A phenylalanine sits on a strand of our target, with aliphatic side chains nearby and polar, charged loops around it. The target is a DUF58 domain-containing protein from Actinomycetes, possibly just one domain of it, and our binder is a 75-residue miniprotein.

Here is the target: MATVTFRDETATGRPVTAWQVTGLPERMTVRELITLRIREEVTRHNARPGDRFTGLVRPDDAETDRDGHRLREPRHIDWRRQAEIAERAFLANGFFVLAGDRQVDHLDDVVDLTTDPDLVFIKLVALAGG

And here is the starting binder: MSKKEKEEKEKKRTLLLLKNLILAYYKNEKGVDAYIEIKGSKIYYEYDGKEYIFDLDKHSGDFKILAKEYIKTLQ

The predicted pose of the binder on its target:
């Protein structure tokens, strides 16, 4: 069983957040890892829904600021819809993912979590807005 | 990690970020997938039948400034 650490970093390598998921297969695709991350974020939000979602990508009908994604009103988020949005953002280069020192840039790329347990997510939207 | 290794990691990350900014620009602004390769300190890319090279070693300054200036040259 393996553990992944999801790390959000700035482009210059400054850490933003880091958190882990345990009890995983040793090998997972990028698609599976993005979906896993999205489900965990949505589960956390839906346990106490507020008007701010701090996940990777912007939900429908939300506006992004430096503190996350502000919903028009507190609501539950559908993880399947959110995972679709995240996959589209990945394919449109809204963010990129590093496993160790290499970019994993295809959804079907396989990550060996026993050798590369840290996935670094870097969002590009913030750079476009600055 | 040594100072030299940290500098190389930062350089590699800068190149990856610039590559992904170029890809995102062409995808979102032009509706096309650009062809891009990183070789050493250089980014080779192709757009509209023309080939371009960005050489990170010939630039200095903050990454955000480099990214913004580079995006402007694509217009």
């Amino acid at each position: 069983m393996a553990t992944v650490t999801f790390r959000d970093e700035t482009a210059t390598g400054r850490p933003v957040t880091a958190w882990q998921v345990t009890g995983l297969p040793e090998r997972m695709t990028v698609r599976e890892l993005i979906t896993l991350r999205i489900r965990e974020e949505v589960t956390r939000h839906n346990a106490r829904p507020g008007d701010r979602f701090t996940g990777l990508v912007r939900p429908d009908d939300a506006e992004t600021d430096r503190d996350g994604h502000r919903l028009r009103e507190p609501r539950h988020i559908d993880w399947r819809r959110q995972a679709e949005i995240a996959e589209r953002a990945f394919l449109a280069n809204g963010f990129f993912v590093l496993a160790g020192d290499r970019q994993v840039d295809h959804l079907d790329d396989v990550v060996d979590l026993t050798t590369d347990p840290d996935l670094v997510f870097i969002k590009l939207v913030a750079l476009a807005g600055g | 990690m040594s100072k030299k290794e940290k500098e190389e990691k930062e350089k590699k990350r800068t190149l990856l970020l610039l590559k992904n900014l170029i890809l995102a620009y062409y995808k979102n602004e032009k509706g096309v997938d650009a062809y891009i390769e990183i070789k050493g300190s250089k980014i080779y890319y192709e757009y509209d039948g023309k080939e371009y090279i960005f050489d990170l070693d010939k630039h200095s300054g903050d990454f955000k400034i480099l990214a913004k200036e580079y995006i402007k040259t694509l217009q």

Every structure and outcome we discuss is computed from models of the interface, and none is measured.

That phenylalanine is the target's Phe96, and the binder's first helix lays Leu17 and Asn20 against it, while the binder's Arg13 pairs with target Glu9. Each step mutates the best binder so far, which we call the reference.

We begin with L17Y+L21E, both on the first helix. The binder's Leu17 rests on target Ala11 and Phe96, and its Leu21 on target Leu127. The predicted outcome for binding is a large improvement, and this becomes the reference. Tyr17 keeps the old partners, adds target Ile122 and Leu124, and hydrogen bonds to the backbone of Val125. Glu21 lies against target Leu124. Elsewhere, binder Lys9 engages target Glu9 and Gly13, while binder Lys19 loses its salt bridge to target Asp105. A ring with a polar tip plausibly suits this greasy patch edged by backbone, though the two mutations share the credit.

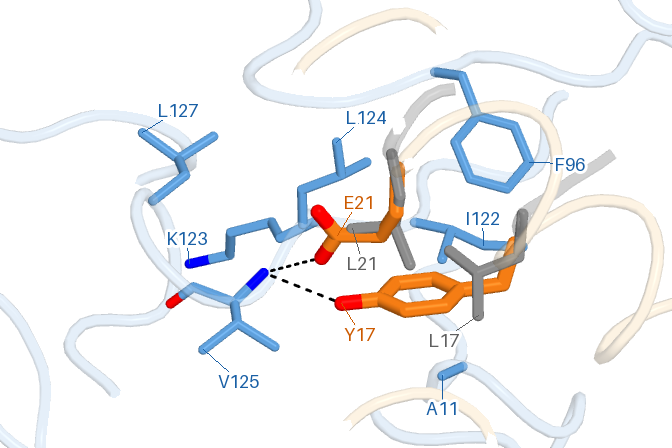
L17Y+L21E, with old side chains gray, new ones orange, and target residues including Phe96, Leu124 and Val125 blue. In every panel, a dashed line is a polar contact in that particular model; a bond that most other predictions lack is treated as absent in the text.

Next comes Y17M+E21L, replacing the tyrosine that spans that patch and the glutamate on target Leu124. Due to this pair, the modelled interaction is badly undermined. Met17 reaches target Ala11, Phe96 and Ile122 but neither Leu124 nor Val125, Leu21 returns to target Leu127, and binder Lys9 lets go. Hydrophobic character alone appears insufficient here.

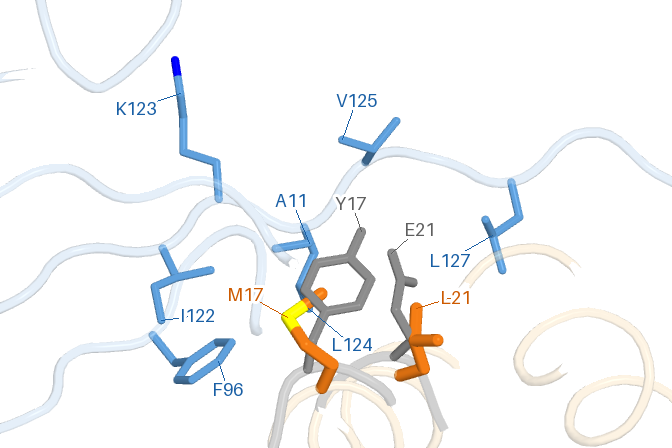
Y17M+E21L beside target Ala11, Phe96, Ile122, Leu124 and Leu127.

Now take T14H+Y17W. The binder's Thr14 only grazes target Ala11 and Thr12, while Tyr17 bonds to the target's Val125 backbone. With these mutations, the predicted complex seems more loosely bound. Trp17 stretches to target Leu127 but gives up Ile122 and the hydrogen bond, and His14 merely brushes target Thr12. A bigger ring may not make up for the hydroxyl, although the histidine could also contribute.

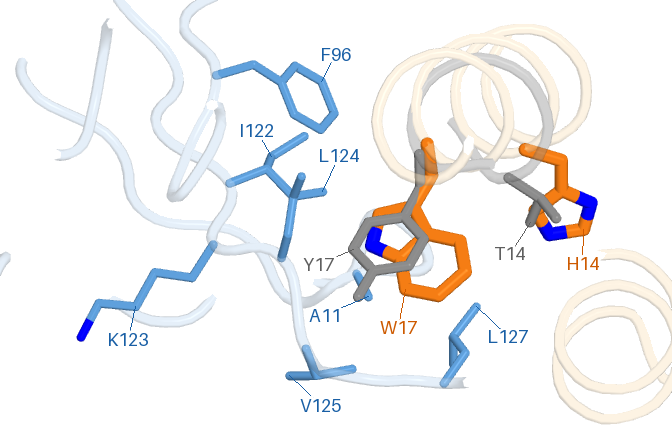
T14H+Y17W with target Ala11, Phe96, Leu124, Val125 and Leu127.

Farther along the helix, N28F replaces an asparagine that just reaches target Ala92. So, the variant versus the reference: the variant is predicted to bind more weakly. Phe28 finds no lasting partner, and binder Arg13 loses a salt bridge to target Asp101. This edge of the site seems to offer no pocket for a hydrophobic group.

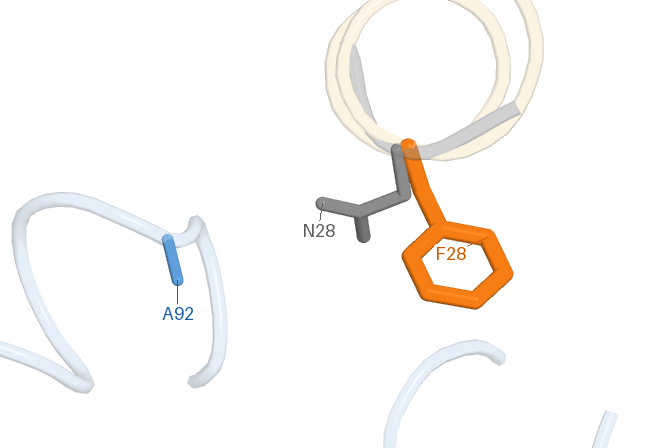
N28F near target Ala92.

In Y17I+N20S, the tyrosine changes together with binder Asn20, which lies on target Phe96 and Leu124 and hydrogen bonds to Gln103. The computed outcome for binding is a steep decline. The binder can no longer be placed reliably, so we have no new contacts to read. Shortening both central side chains may remove too much of what positions the helix.

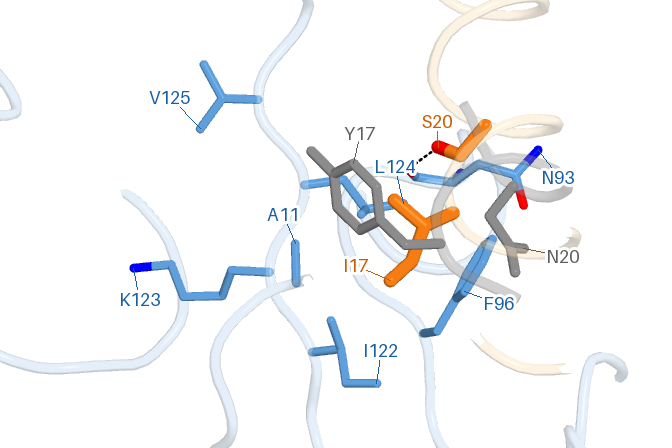
Y17I+N20S with target Ala11, Asn93, Phe96 and Leu124.

Y17F+K27T removes the hydroxyl that reaches target Val125, along with a lysine that hydrogen bonds to the backbone of target Leu91. Due to these mutations, the predicted interaction is undermined. Phe17 touches target Ala11, Leu124 and Val125, and Thr27 only skims target Asn93. Both backbone bonds are gone, and either loss could explain the result.

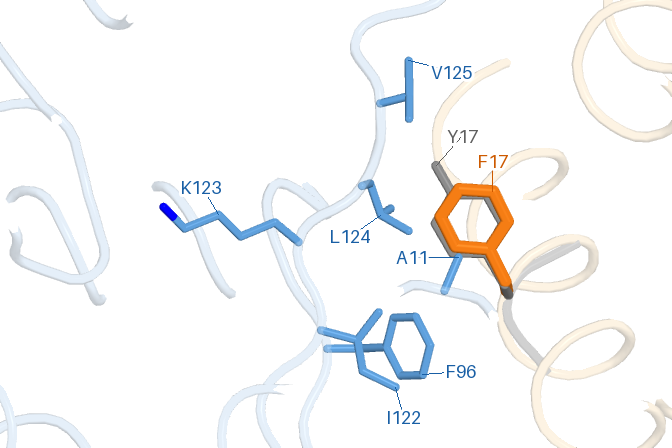
Y17F among target Ala11, Phe96, Leu124 and Val125.

What about E10G+Y17M? The binder's Glu10 leans on target Thr12, and Tyr17 covers the patch beside target Phe96. With this pair, the modelled complex seems far more loosely bound, and no trustworthy arrangement emerges. Glycine tends to destabilize a helix and methionine lacks the ring and hydroxyl, so both may play a part.

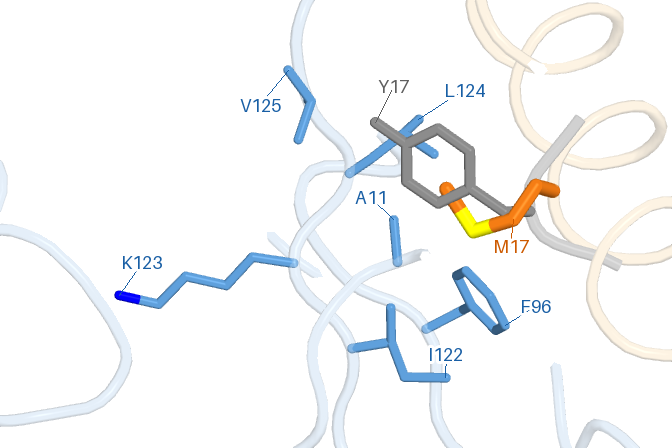
Y17M among target Ala11, Phe96, Ile122 and Leu124.

E10N changes only that glutamate on target Thr12. Set against the reference, the variant is expected to bind more weakly. Asn10 hardly reaches the threonine, and salt bridges vanish between binder Lys9 and target Glu9, and between binder Arg13 and target Asp101. Glutamate perhaps steadies this stretch of helix and helps orient its positive neighbours.

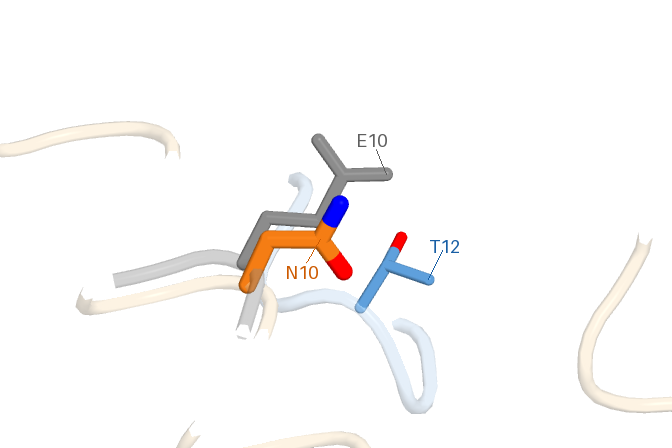
E10N next to target Thr12.

We return to the binder's Asn28, in glancing contact with target Ala92, for N28I. The predicted outcome is a large decline in binding. Ile28 holds on to nothing in the target. Binder Asn20 and Lys27 gain hydrogen bonds to target Asn93, while binder Tyr17 leaves target Ile122. Again a hydrophobic residue seems unsuited here, though the contacts do not explain the size of the drop.

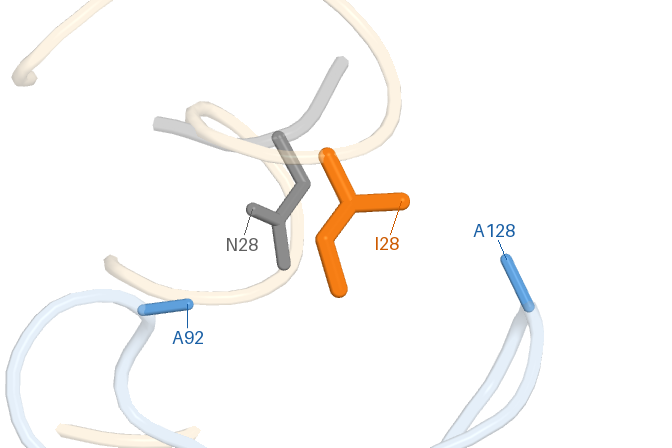
N28I with target Ala92 and Ala128.

One position earlier, K27V replaces the lysine bonded to the target's Leu91 backbone. Due to this mutation, the computed interaction is severely undermined. Val27 scarcely meets target Asn93, and binder Tyr17 comes away from target Phe96 and Ile122. The long lysine may act as a tether that keeps the middle of the helix seated.

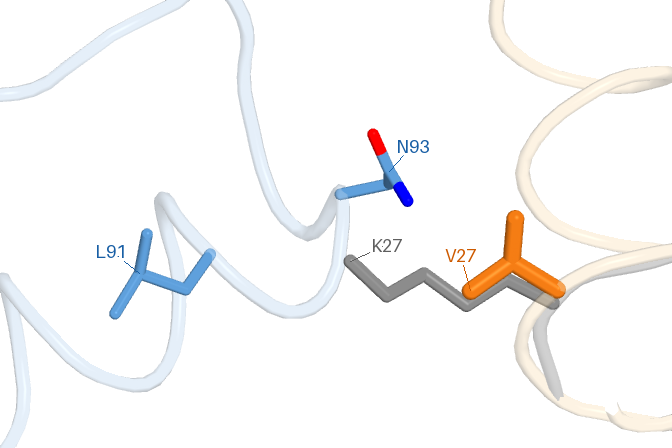
K27V near target Leu91 and Asn93.

E10P+K27R alters the residues touching target Thr12 and Leu91, at opposite ends of the site. With both in place, the predicted complex seems much more loosely bound. Arg27 keeps the bond to target Leu91 and adds one to Asn93, while Pro10 has little contact with target Thr12. Proline, which disrupts a helix's backbone hydrogen bonds, is the likelier cause, but this step cannot separate the two.

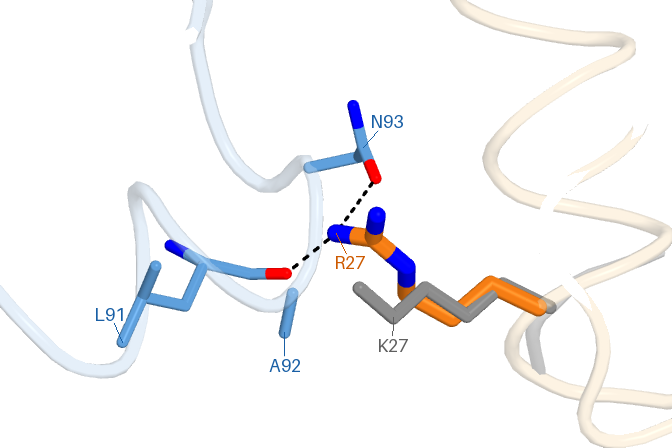
K27R with target Leu91, Ala92 and Asn93.

N20Q adds a methylene to the asparagine that sits on target Phe96 and Leu124 and bonds to Gln103. So, glutamine versus the reference: the variant is predicted to bind far more weakly. Gln20 retains those partners and even bonds to target Asn93, yet binder Arg13 loses target Asp101 and binder Tyr17 loses target Ile122. The extra length probably nudges the helix, a reminder that a new hydrogen bond can come with costs elsewhere.

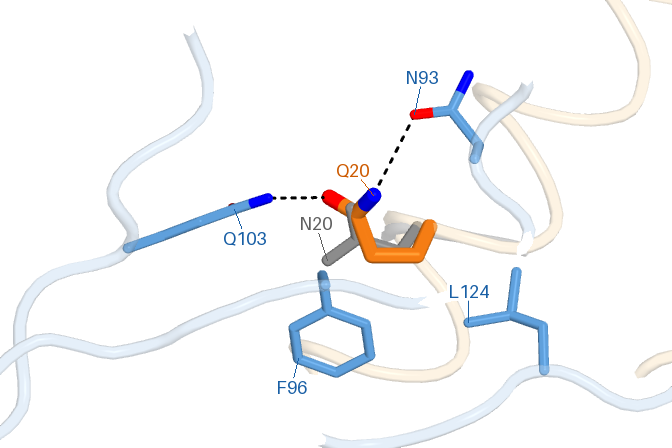
N20Q among target Asn93, Phe96, Gln103 and Leu124.

Our next mutation is E21W, where the glutamate lies against target Leu124. The modelled outcome for binding is a decline. Trp21 trades that contact for target Leu127 and a hydrogen bond to the Val125 backbone. The contacts give no clear reason, though this position may prefer a polar, flexible side chain.

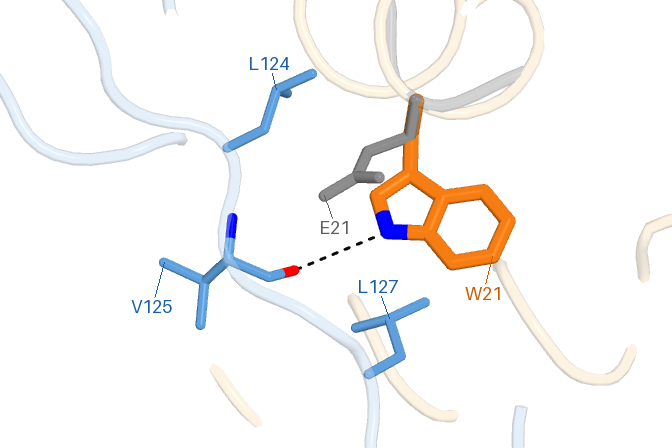
E21W beside target Leu124, Val125 and Leu127.

K9A trims a lysine that pairs with target Glu9 and hydrogen bonds to the backbone of target Gly13. Due to this change, the predicted interaction is greatly undermined. Ala9 makes no persistent contact, and binder Arg13 parts from target Asp101. It looks as though these charged residues work as a network that needs the lysine's reach and charge.

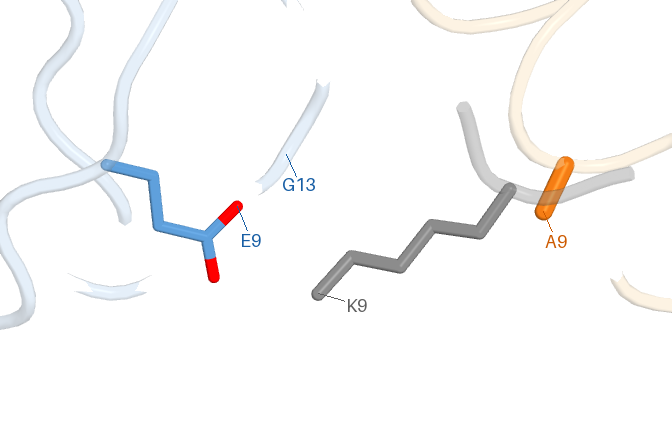
K9A with target Glu9 and Gly13.

N20I puts a branched hydrocarbon in place of the amide that meets target Phe96, Leu124 and Gln103. With it, the computed complex seems far more loosely bound, and the binder's placement becomes uncertain. Even beside an aromatic ring, this position appears to need asparagine's compact shape and hydrogen bonding.

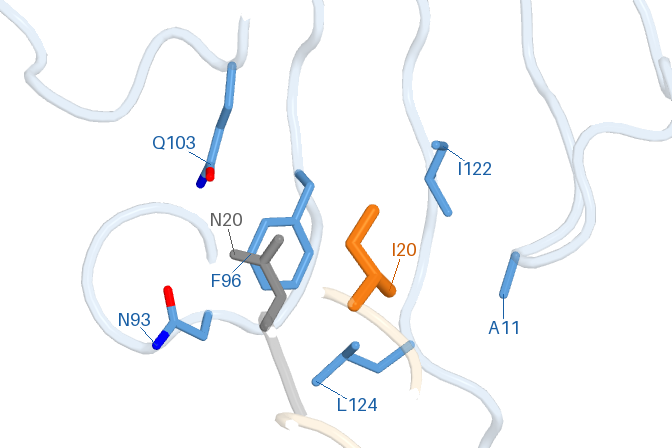
N20I with target Asn93, Phe96, Gln103 and Leu124.

Consider R13M+K27I. The binder's Arg13 bridges target Glu9 and Asp101 while lying along Thr12, Gly13 and Leu98, and its Lys27 holds the target's Leu91 backbone. Compared with the reference, this variant is expected to bind much more weakly. There is no dependable model of how it sits. Neither new side chain can form those polar links, which is a plausible cause, but we cannot apportion the loss.

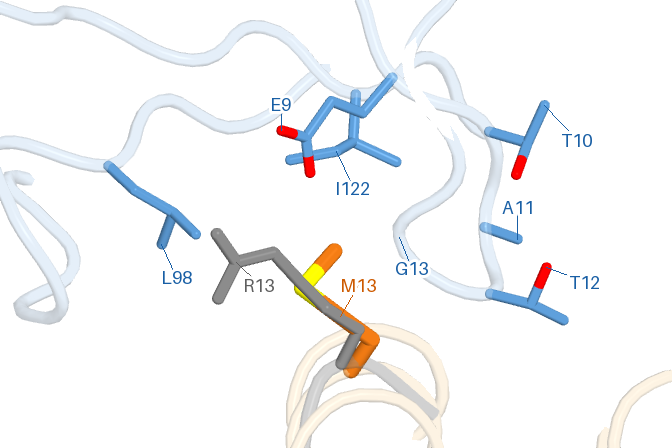
R13M among target Glu9, Thr12, Gly13 and Leu98.

E10R+N20E reverses the charge beside target Thr12 and puts an acid where asparagine bonds to target Gln103. The predicted outcome for binding is a sharp decline, without a reliable bound arrangement. A carboxylate could be costly against target Phe96, and arginine could repel the binder's own Lys9 and Arg13.

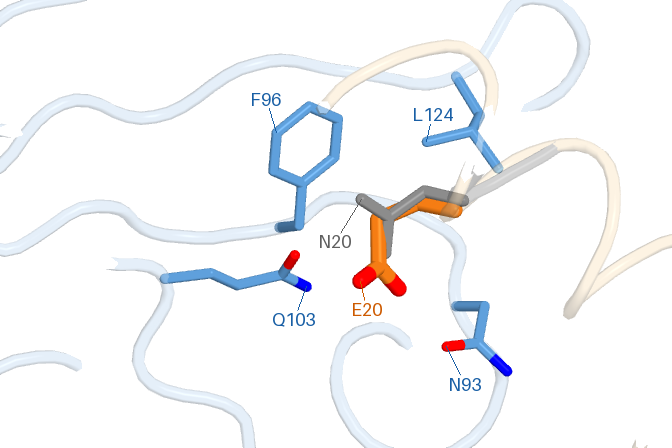
N20E laid onto the reference's pose, with target Asn93, Phe96, Gln103 and Leu124.

K64E takes us to the binder's second helix, where the lysine has no regular contact with the target. Due to this mutation, the modelled interaction is reinforced, and we carry it forward in the reference. Glu64 forms a salt bridge with target Arg14. Binder Glu21 also gains target Val125, while binder Tyr17 gives up target Ile122, so that contact is apparently dispensable. The likely benefit is that a negative charge now faces the arginine in place of a positive one.

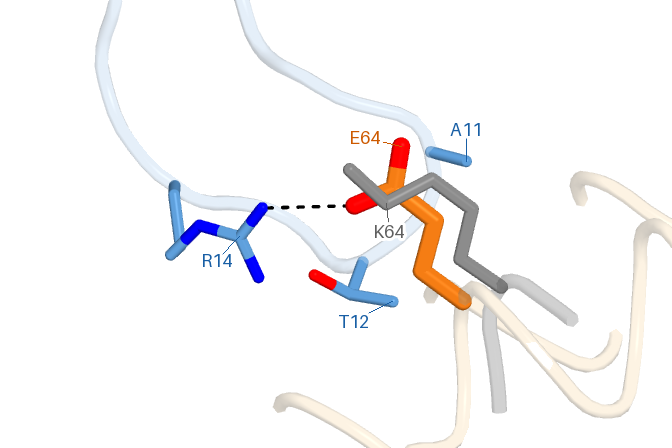
K64E with target Ala11, Thr12 and Arg14.

On that background, E10S+N20F replaces the glutamate on target Thr12 and the asparagine on target Phe96, Leu124 and Gln103. With these mutations, the predicted complex seems far more loosely bound. Ser10 loses touch with the target, Phe20 settles against target Phe96, Leu98, Gln103 and Ile122, and the binder shifts. Its Leu16 leaves target Phe96, and its Arg13 leaves target Thr12 and Gly13. The ring may make room for itself by displacing the helix, although the serine could contribute too.

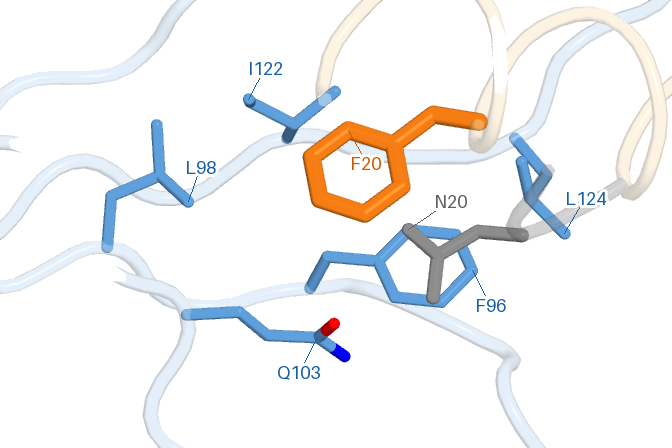
N20F among target Phe96, Leu98, Gln103, Ile122 and Leu124.

The best design of the series therefore carries L17Y+L21E+K64E, and it is predicted to bind far better than the start, with a confidently modelled interface.

Here is its sequence: MSKKEKEEKEKKRTLLYLKNEILAYYKNEKGVDAYIEIKGSKIYYEYDGKEYIFDLDKHSGDFEILAKEYIKTLQ

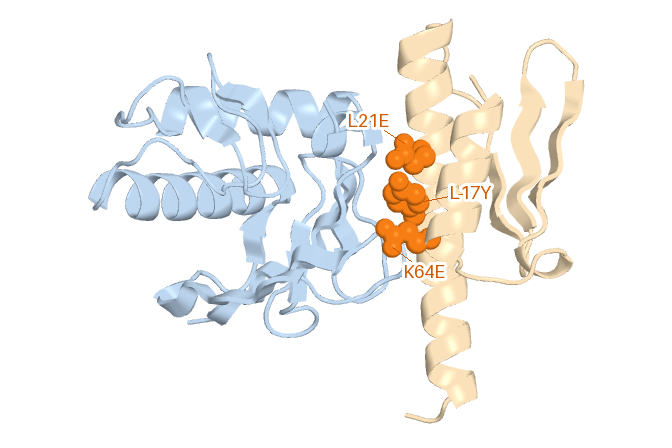
The whole complex, with the target pale blue, the binder pale orange, and the side chains of L17Y+L21E+K64E as orange spheres.

So what does this target want? In the middle, the predictions favor a helix that places Leu16 on target Phe96 and Leu98, with a compact asparagine at binder position 20 bonding to target Gln103. Alongside, they favor tyrosine at 17 with glutamate at 21. In the final model, the tyrosine rests on target Ala11 and Leu124, and it is the glutamate that bonds to the target's Val125 backbone.

Around that centre, they favor long, charged side chains on the binder: Lys9 and Arg13 toward the target's acidic Glu9 and Asp101, Glu10 on target Thr12, Lys27 toward the target's Leu91 backbone, and Glu64 opposite target Arg14. They argue against longer or hydrophobic residues at binder position 20, hydrophobic ones at 21 and 28, shortening the lysines at 9 and 27, and probably helix breakers at 10.